Researcher: The target is the biotin carboxyl carrier protein subunit of a Micrococcales acetyl-CoA carboxylase, or one domain of it: LRPLSRRGRMQRRLAERERASGPSQPEGRAPMPGSIVAVHVADGDVVHAGDPLVSIEAMKMEHPVLAPHDGTVHLLVALGDQVRRDQPVARVSEQETA

The starting antibody Fv is: VH: QVQLQESGAELVRPGASVKLSCKASGYTSTNYYINWVKQRPGQGLEWIGNIYTRDGRTNYNQKFKDKATLTVDKSSNTAYIQLSSPTSEDSAVYYCTRTDSGVPYWGQGTTLTVSA VL: DIQLTQSPALMSASPGEKVTMTCSASSSVENIYWYQQKPRSSPKPWIYLTSRLASGVPARFSGSGSGTSYSLTISSMEAEDAATYYCQQTSDGPWTFGGGTKLELK

Structure prediction before any mutation:
């Protein structure tokens, strides 16, 4: 019963998925340059909007990056990585089942 | 240094429900998923499902949803898998796993033997 | 479900040879994880987030790939590398493992 499975949605992500997912911004991004000092989720975890994903240390302060919405986490960085401003650190894709 | 200590090997008769445990210790946050993985002798690995330690929410592989029940006791940092109506096909090593900072940690595995 | 197909199922290599094994996904995934397993032992995390080596893994190992095609490479085979290697995806539920590549010392 899933001919409209995640597979079908994924094949459209690069080509022409803007019809459904273009305005949705699934990525958590670094608000400033810094280092990843904590990773609060695992790749593949189901999270809720507002859950912390990672923490970035900049100027001796920690800044959490939060999930923009519910979904499945896809980590793009690891503990100790150096990140630039606006670098994606995690992607949260919507999950049909919780 | 996350450590996952699994309960000892079990020998059960068919149909006798069994419950395996996985206790987390060492460096741990309080809220994380515990995953369970099955490995039959000489065969590959199957993900059974996971459970979130904060609120007990679960995600199951559909293949196992009628076989396995995952629970957690947050006060003791112990996760459980209960297998209903075991058959010889349930004889396997059962691993619990947890990821911390992107890296999975695995328990030592619990061998379940269902005498048929 | 995303099916992972590992190739070859069985291979052998002499010390010093380059080893490459593959993991193909039935649909695109974000990352592949690799595990090394020796007899009577639990799987050990080996490569995470596609290309990052787990702690203690020798630098001769590397991982690469994207989309549906991923690989694990050993630049120069050592006797201790003989083991079964499994790939895993966590991009889509249910999470799945490949069937394994058994690497033997020749």
């Amino acid at each position: 019963l899933r001919p409209l499975s995640r597979r079908g949605r994924m094949q459209r992500r690069l080509a022409e998925r803007e019809r459904a997912s273009g305005p949705s911004q699934p990525e958590g991004r670094a608000p400033m340059p810094g280092s990843i000092v904590a990773v609060h989720v695992a790749d593949g975890d189901v999270v809720h909007a507002g859950d912390p994903l990672v923490s970035i240390e900049a100027m001796k302060m920690e800044h959490p990056v939060l999930a923009p919405h519910d979904g499945t986490v896809h980590l793009l960085v690891a503990l100790g990585d150096q990140v630039r401003r606006d670098q994606p650190v995690a992607r949260v894709s919507e999950q049909e089942t919780a | 240094q996350v450590q996952l200590q699994e309960s000892g090997a079990e020998l059960v008769r068919p149909g006798a429900s069994v419950k395996l445990s996985c206790k987390a210790s060492g460096y741990t946050s309080t809220n994380y998923y515990i995953n369970w993985v099955k490995q039959r002798p000489g065969q590959g690995l199957e993900w059974i499902g996971n459970i979130y330690t904060r609120d007990g929410r679960t995600n199951y592989n559909q293949k196992f949803k009628d076989k396995a029940t995952l629970t957690v006791d947050k006060s003791s940092n112990t996760a459980y898998i209960q297998l209903s109506s075991p058959t010889s096909e349930d004889s396997a090593v059962y691993y619990c796993t947890r990821t911390d900072s992107g890296v999975p940690y695995w328990g030592q595995g619990t061998t379940l033997t269902v005498s048929a | 479900d995303i099916q992972l197909t590992q190739s070859p199922a069985l291979m052998s290599a002499s010390p010093g040879e380059k080893v490459t094994m593959t993991c193909s996904a039935s649909s695109s995934v974000e990352n592949i994880y690799w595990y090394q397993q020796k007899p009577r032992s639990s799987p050990k995390p080996w490569i995470y987030l596609t290309s990052r080596l787990a702690s203690g893994v020798p630098a001769r190992f590397s991982g690469s790939g994207s989309g549906t095609s991923y690989s694990l490479t050993i630049s120069s085979m050592e006797a201790e590398d003989a083991a079964t290697y499994y790939c895993q995806q966590t991009s889509d539920g249910p999470w799945t493992f490949g069937g394994g590549t058994k690497l033997e010392l020749k």

Where is the site?

Modeller: It covers strands and loops around Val37 to Asp51 and Thr72 to Asp81, plus Arg91. Antibody residues are marked HC (heavy chain) or LC (light chain) and numbered sequentially along each chain; unmarked residues are the target's. All structures and binding effects here come from computation, not measurement.

Researcher: HC Tyr33 rests against Asp45 and Val46, hydrogen-bonding to the latter's backbone. Does mutating HC tyrosine 33 to tryptophan improve, impair or maintain binding?

Modeller: It likely impairs it severely. No reliable pose emerges; perhaps the larger ring is hard to accommodate in this background.

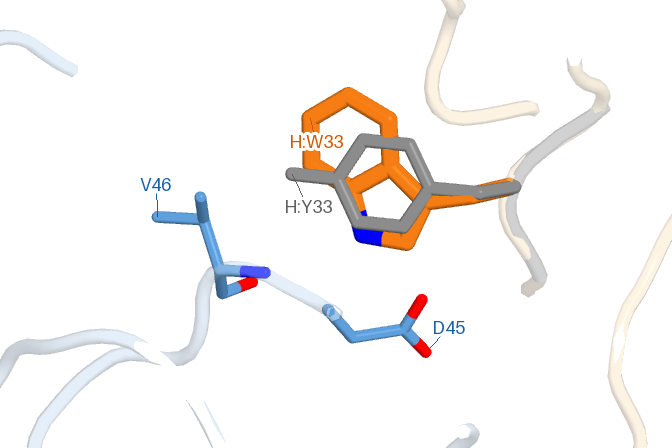
HC tyrosine 33 to tryptophan on the earlier pose, by Asp45 and Val46, with old side chain gray, new orange and target blue. The close-ups each come from a single predicted structure, whose polar contacts are dashed; the text goes by what most predictions agree on, which may be fewer bonds.

Researcher: Take HC arginine 57 to tyrosine, asparagine 59 to aspartate and serine 101 to threonine, with LC tyrosine 33 to phenylalanine. HC Arg57 hydrogen-bonds to His48 and the Val46 backbone, and LC Tyr33 to Asp43. HC Asn59 grazes Val46; HC Ser101, Val39 and Leu79. Improvement or regression?

Modeller: A large predicted regression, with no dependable placement. Lost hydrogen-bond donors may matter, but the mutations cannot be separated.

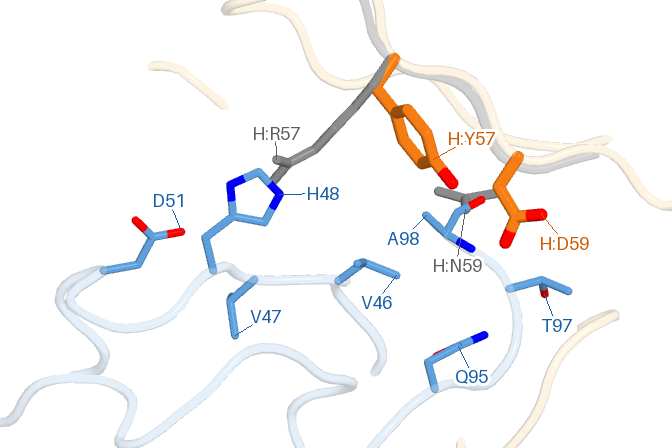
HC arginine 57 to tyrosine and asparagine 59 to aspartate on the earlier pose, near Val46, His48 and Asp51.

Researcher: LC Leu49 lies against Asp43 and Leu75. What does LC leucine 49 to arginine do to engagement?

Modeller: It probably weakens it, and the pose is uncertain. Despite the nearby acid, a long, charged chain may fit worse than compact leucine.

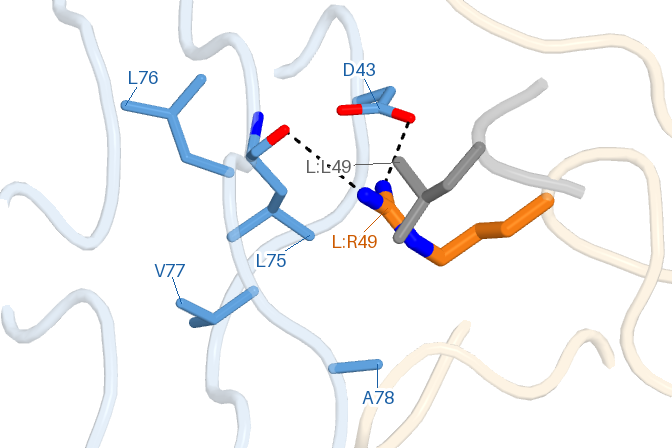
LC leucine 49 to arginine, near Asp43 and Leu75.

Researcher: Now combine HC tyrosine 33 to tryptophan, beside Asp45 and Val46, with LC serine 27 to histidine, glutamate 30 to leucine and aspartate 92 to glutamine. Of the LC three, only the glutamate makes steady contacts, touching His74 and salt-bridging Arg91. Gain or loss?

Modeller: A heavy predicted loss, without a trustworthy pose. The tryptophan fares similarly alone, so this says little about the others.

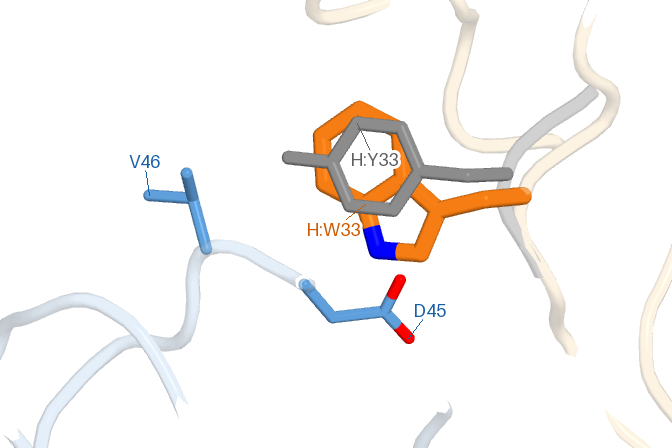
HC tyrosine 33 to tryptophan, beside Asp45 and Val46.

Researcher: How does HC arginine 57 to lysine, at the His48 and Val46 contact, rank against the current lead?

Modeller: Far below it in predicted binding, with no settled pose. Charge is preserved, so arginine's reach and flat, multi-donor guanidinium probably matter.

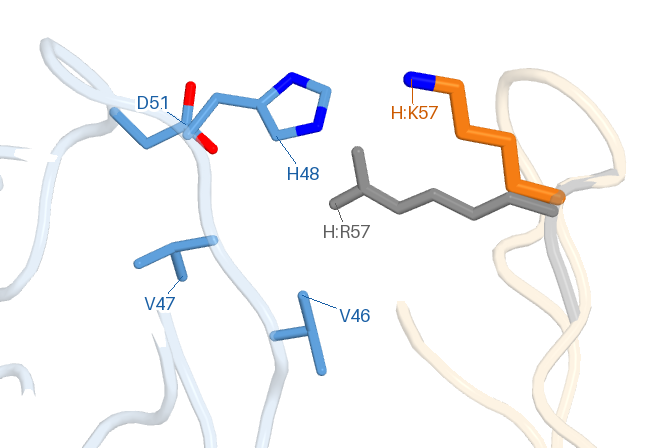
HC arginine 57 to lysine on the earlier pose, near Val46 and His48.

Researcher: Pair HC tyrosine 33 to tryptophan, by Asp45 and Val46, with HC serine 101 to asparagine, where serine skims Val39 and Leu79. Would you anticipate weaker binding?

Modeller: No, better binding is anticipated, and this becomes the current lead. HC Trp33 covers Asp45 and Val46, without the backbone hydrogen bond here. HC Asn101 bonds to the Val39 backbone and leans on Leu79. Since tryptophan alone does poorly, this added anchor probably makes the difference, though asparagine alone is untested.

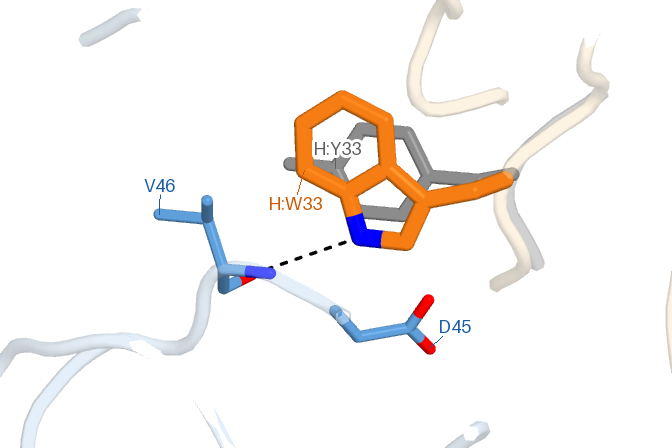
HC tyrosine 33 to tryptophan, with Asp45 and Val46 shown.

Researcher: Consider LC glutamate 30 to glutamine and serine 91 to lysine. The glutamate meets His74 and Arg91; the serine brushes His74. Is binding improved, impaired or maintained?

Modeller: Likely maintained, so the current lead stays. Both new residues contact His74, and the Arg91 salt bridge disappears. Either it is dispensable or the lysine compensates.

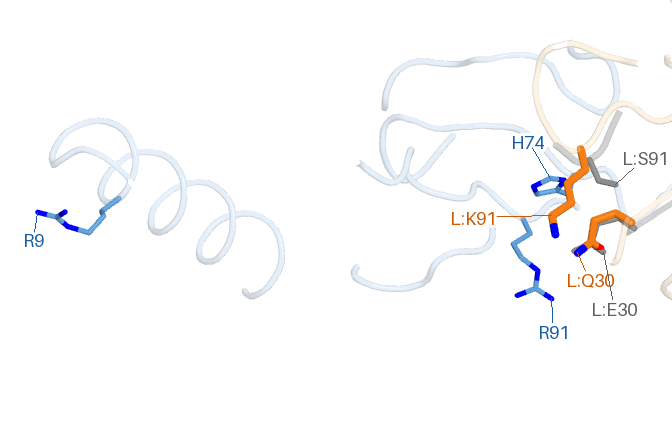
LC glutamate 30 to glutamine and serine 91 to lysine, near His74 and Arg91.

Researcher: HC Thr99 sits against Ala42. Is HC threonine 99 to asparagine an improvement or a regression?

Modeller: A predicted improvement, and it is carried forward. The asparagine still meets Ala42, while LC Thr90 loses a hydrogen bond to Asp43. These contacts do not explain the gain.

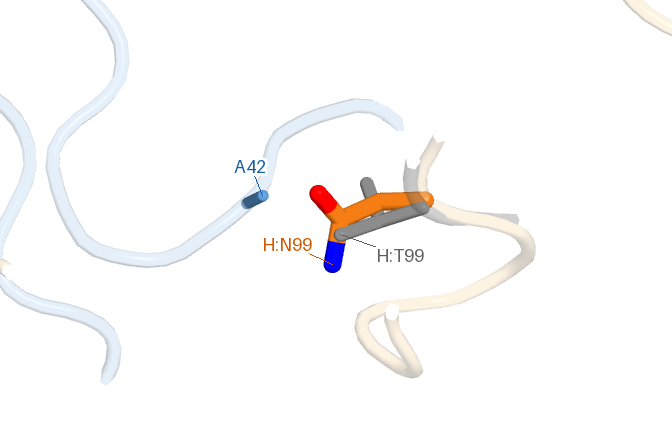
HC threonine 99 to asparagine, beside Ala42.

Researcher: LC Thr90 now hydrogen-bonds to the Asp43 backbone. What follows from LC threonine 90 to isoleucine?

Modeller: Probably much weaker engagement, with no convincing pose. Isoleucine removes the hydroxyl and adds nonpolar bulk, which likely suits this acidic loop poorly.

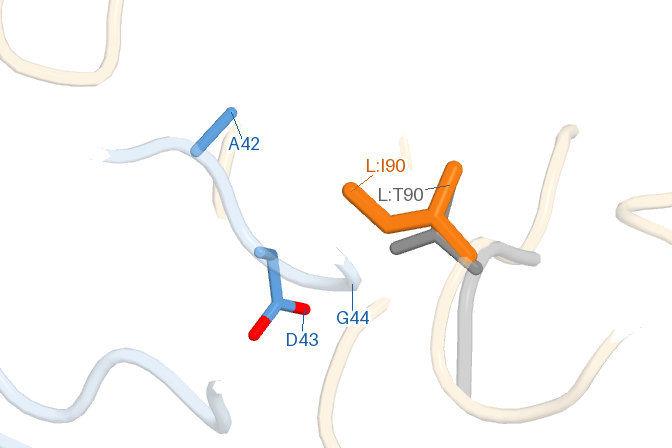
LC threonine 90 to isoleucine on the earlier pose, near Ala42, Asp43 and Gly44.

Researcher: Are HC asparagine 101 to tryptophan and LC tyrosine 33 to phenylalanine together a gain or a loss? The asparagine holds Val39 and Leu79; the tyrosine bonds to Asp43.

Modeller: A large expected loss, and the complex is poorly defined. Phenylalanine lacks the bonding hydroxyl, and tryptophan may crowd Val39; either could be responsible.

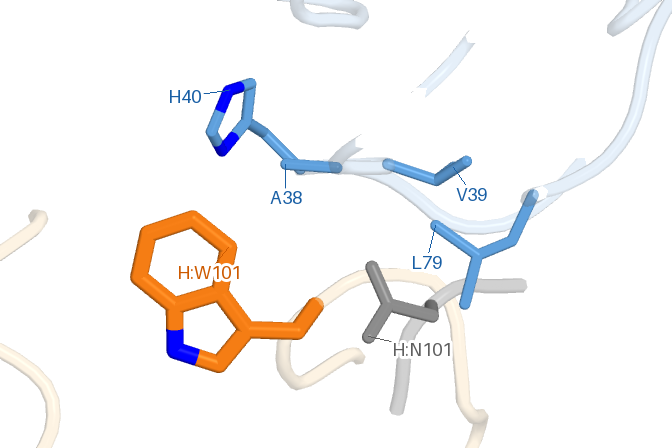
HC asparagine 101 to tryptophan, near Val39 and Leu79.

Researcher: On LC, take asparagine 31 to aspartate, framework tyrosine 48 to lysine, leucine 49 to threonine and arginine 52 to tyrosine. In order, the originals graze Asp43 and Leu75, graze Ala78, contact Asp43, and salt-bridge Asp81. Where does this mutant rank?

Modeller: Far below the current lead in the predictions, with its placement unresolved. Losing the bridge and adding an acid near Asp43 are plausible causes, neither isolated.

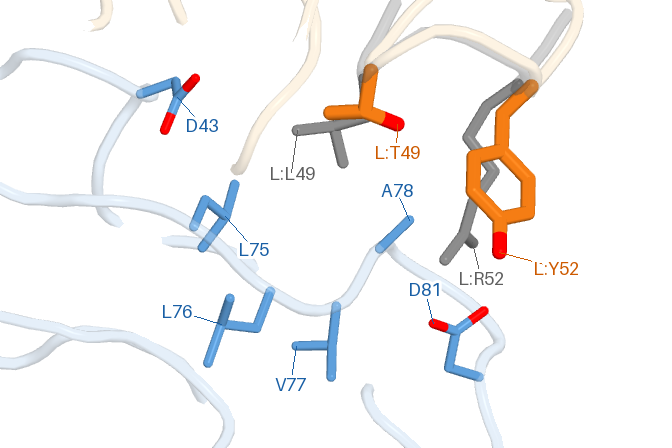
LC arginine 52 to tyrosine and leucine 49 to threonine on the earlier pose, near Asp43 and Asp81.

Researcher: Take HC isoleucine 34 to methionine and proline 104 to glutamate, with LC isoleucine 32 to methionine and glycine 93 to leucine. Only the glycine reaches the target, brushing Thr97 and Ala98. Should we anticipate weaker binding?

Modeller: No, stronger binding is anticipated, and all four enter the current lead. LC Leu93 lightly touches Val46, the others make no steady contact, and LC Thr90 regains its Asp43 hydrogen bond. The loops may be better positioned, but no single mutation can be credited.

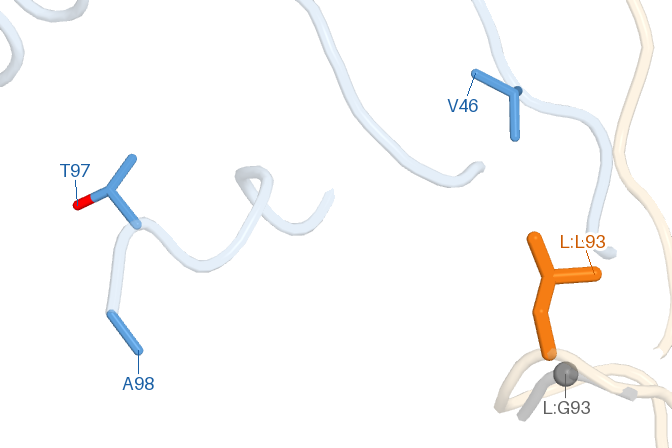
LC glycine 93 to leucine, with Val46, Thr97 and Ala98.

Researcher: HC Arg54 skims Asp51, while HC Arg57 holds His48 and the Val46 backbone. Do HC arginine 54 to glycine and arginine 57 to serine improve, impair or maintain binding?

Modeller: They likely impair it greatly, leaving no credible pose. Serine is probably too short for those contacts, though removing positive charge near Asp51 may contribute.

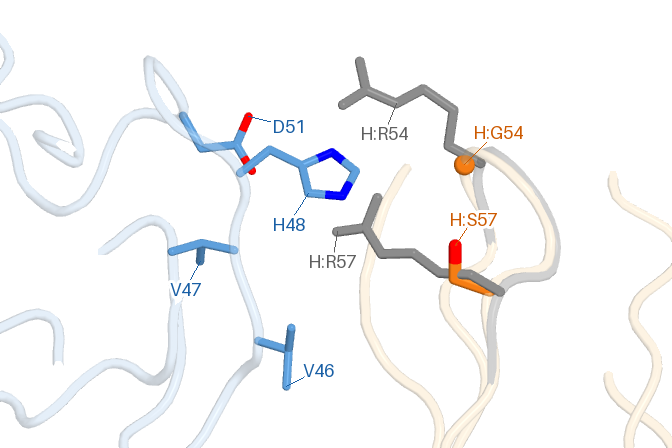
HC arginine 57 to serine and arginine 54 to glycine on the earlier pose, near Val46, His48 and Asp51.

Researcher: Consider HC tryptophan 33 to phenylalanine and asparagine 59 to aspartate, with LC glutamate 30 to tyrosine and threonine 90 to leucine. The tryptophan covers Asp45 and now bonds to the Val46 backbone, and the asparagine grazes Val46. The glutamate meets His74 and Arg91; the threonine bonds to Asp43. Improvement or regression?

Modeller: A large predicted regression. The new residues keep most neighbours, but those two hydrogen bonds and the Arg91 bridge vanish, and LC Leu49 leaves Asp43. HC Arg57 gains a salt bridge to Asp51, apparently too little to offset the lost polar contacts.

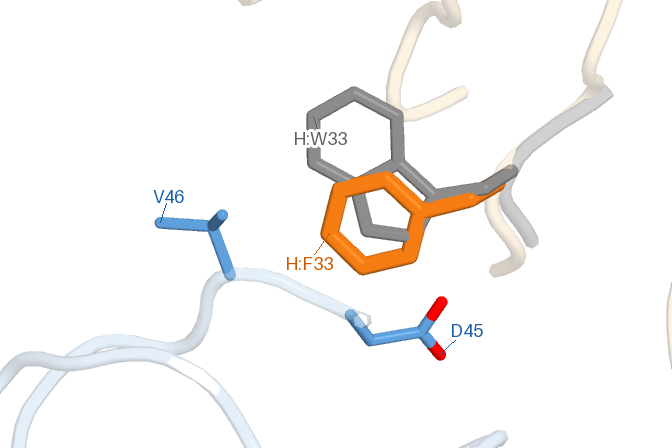
HC tryptophan 33 to phenylalanine, beside Asp45 and Val46.

Researcher: What happens to engagement with HC asparagine 59 to glycine and asparagine 101 to glutamine, plus LC tyrosine 48 to phenylalanine and leucine 49 to tyrosine? Respectively, the originals brush Val46, hold Val39 and Leu79, brush Ala78, and contact Asp43.

Modeller: It probably weakens sharply, with no clear binding mode. Glutamine may overshoot the Val39 backbone, or tyrosine crowd Asp43; the cause is unresolved.

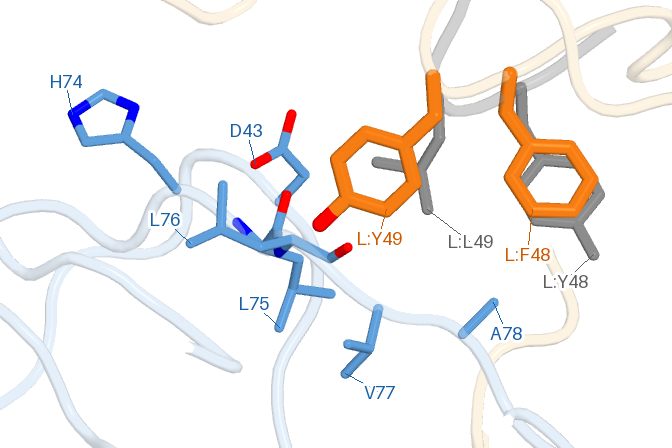
LC leucine 49 to tyrosine and tyrosine 48 to phenylalanine on the earlier pose, near Asp43, Leu75 and Ala78.

Researcher: Take HC tryptophan 33 to alanine and asparagine 101 to tryptophan, with LC arginine 52 to lysine and leucine 93 to glycine. The originals contact, in turn, Asp45 and Val46, Val39 and Leu79, Ala78 and Asp81, and, faintly, Val46. Gain or loss?

Modeller: A steep predicted loss, with the pose in doubt. Disturbing the Val46 and Val39 anchors together is a plausible reason, though the LC mutations may contribute.

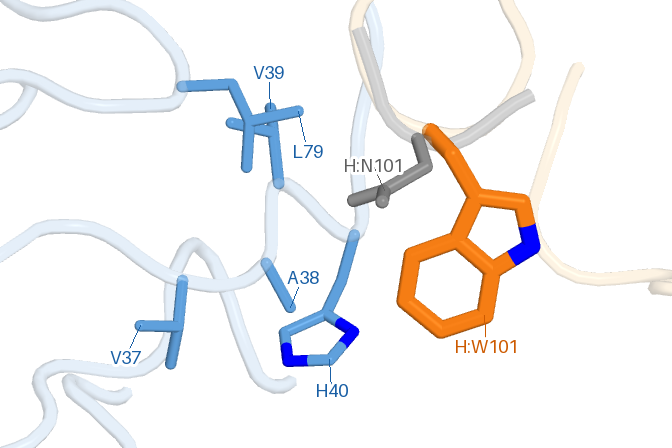
HC asparagine 101 to tryptophan, alongside Val39 and Leu79.

Researcher: Which design comes out best?

Modeller: The one with HC Trp33, Met34, Asn99, Asn101 and Glu104, plus LC Met32 and Leu93. It is predicted to bind far better than the start, with moderate confidence in the interface: VH: QVQLQESGAELVRPGASVKLSCKASGYTSTNYWMNWVKQRPGQGLEWIGNIYTRDGRTNYNQKFKDKATLTVDKSSNTAYIQLSSPTSEDSAVYYCTRNDNGVEYWGQGTTLTVSA VL: DIQLTQSPALMSASPGEKVTMTCSASSSVENMYWYQQKPRSSPKPWIYLTSRLASGVPARFSGSGSGTSYSLTISSMEAEDAATYYCQQTSDLPWTFGGGTKLELK

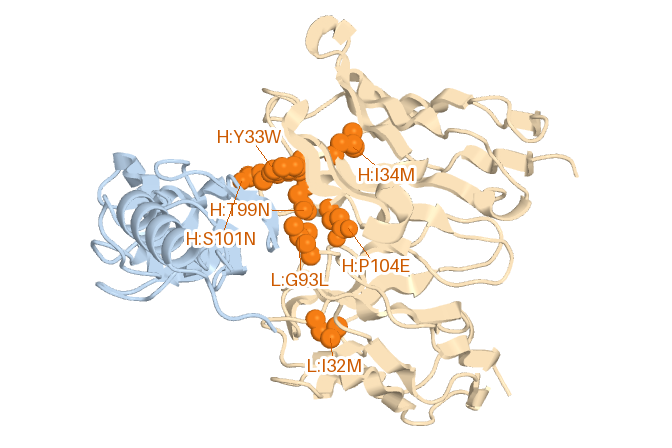
The final complex, target pale blue and binder pale orange, with side chains differing from the start as orange spheres.

Researcher: What does this target want from a binder?

Modeller: The predictions favor hydrogen bonds to its backbone, backed by packing: HC Trp33 and Arg57 at Val46, and HC Asn101 at Val39. The tryptophan is favored only alongside that asparagine, and lysine is no substitute for the arginine.

Around Asp43 they favor hydroxyls at LC Tyr33 and Thr90, flanked by LC Leu49, with HC Asn99 against Ala42 and LC Trp95 against Gly44. LC Arg52 pairs with Asp81, while the bridge from LC Glu30 to Arg91 looks more negotiable.

They disfavor replacing HC Arg57, putting arginine at LC 49, and trading the Asp43 hydroxyls for nonpolar groups. Bulk at HC 101 also looks risky, although that evidence, like the case for LC Tyr33 and Arg52, comes only from combined mutations.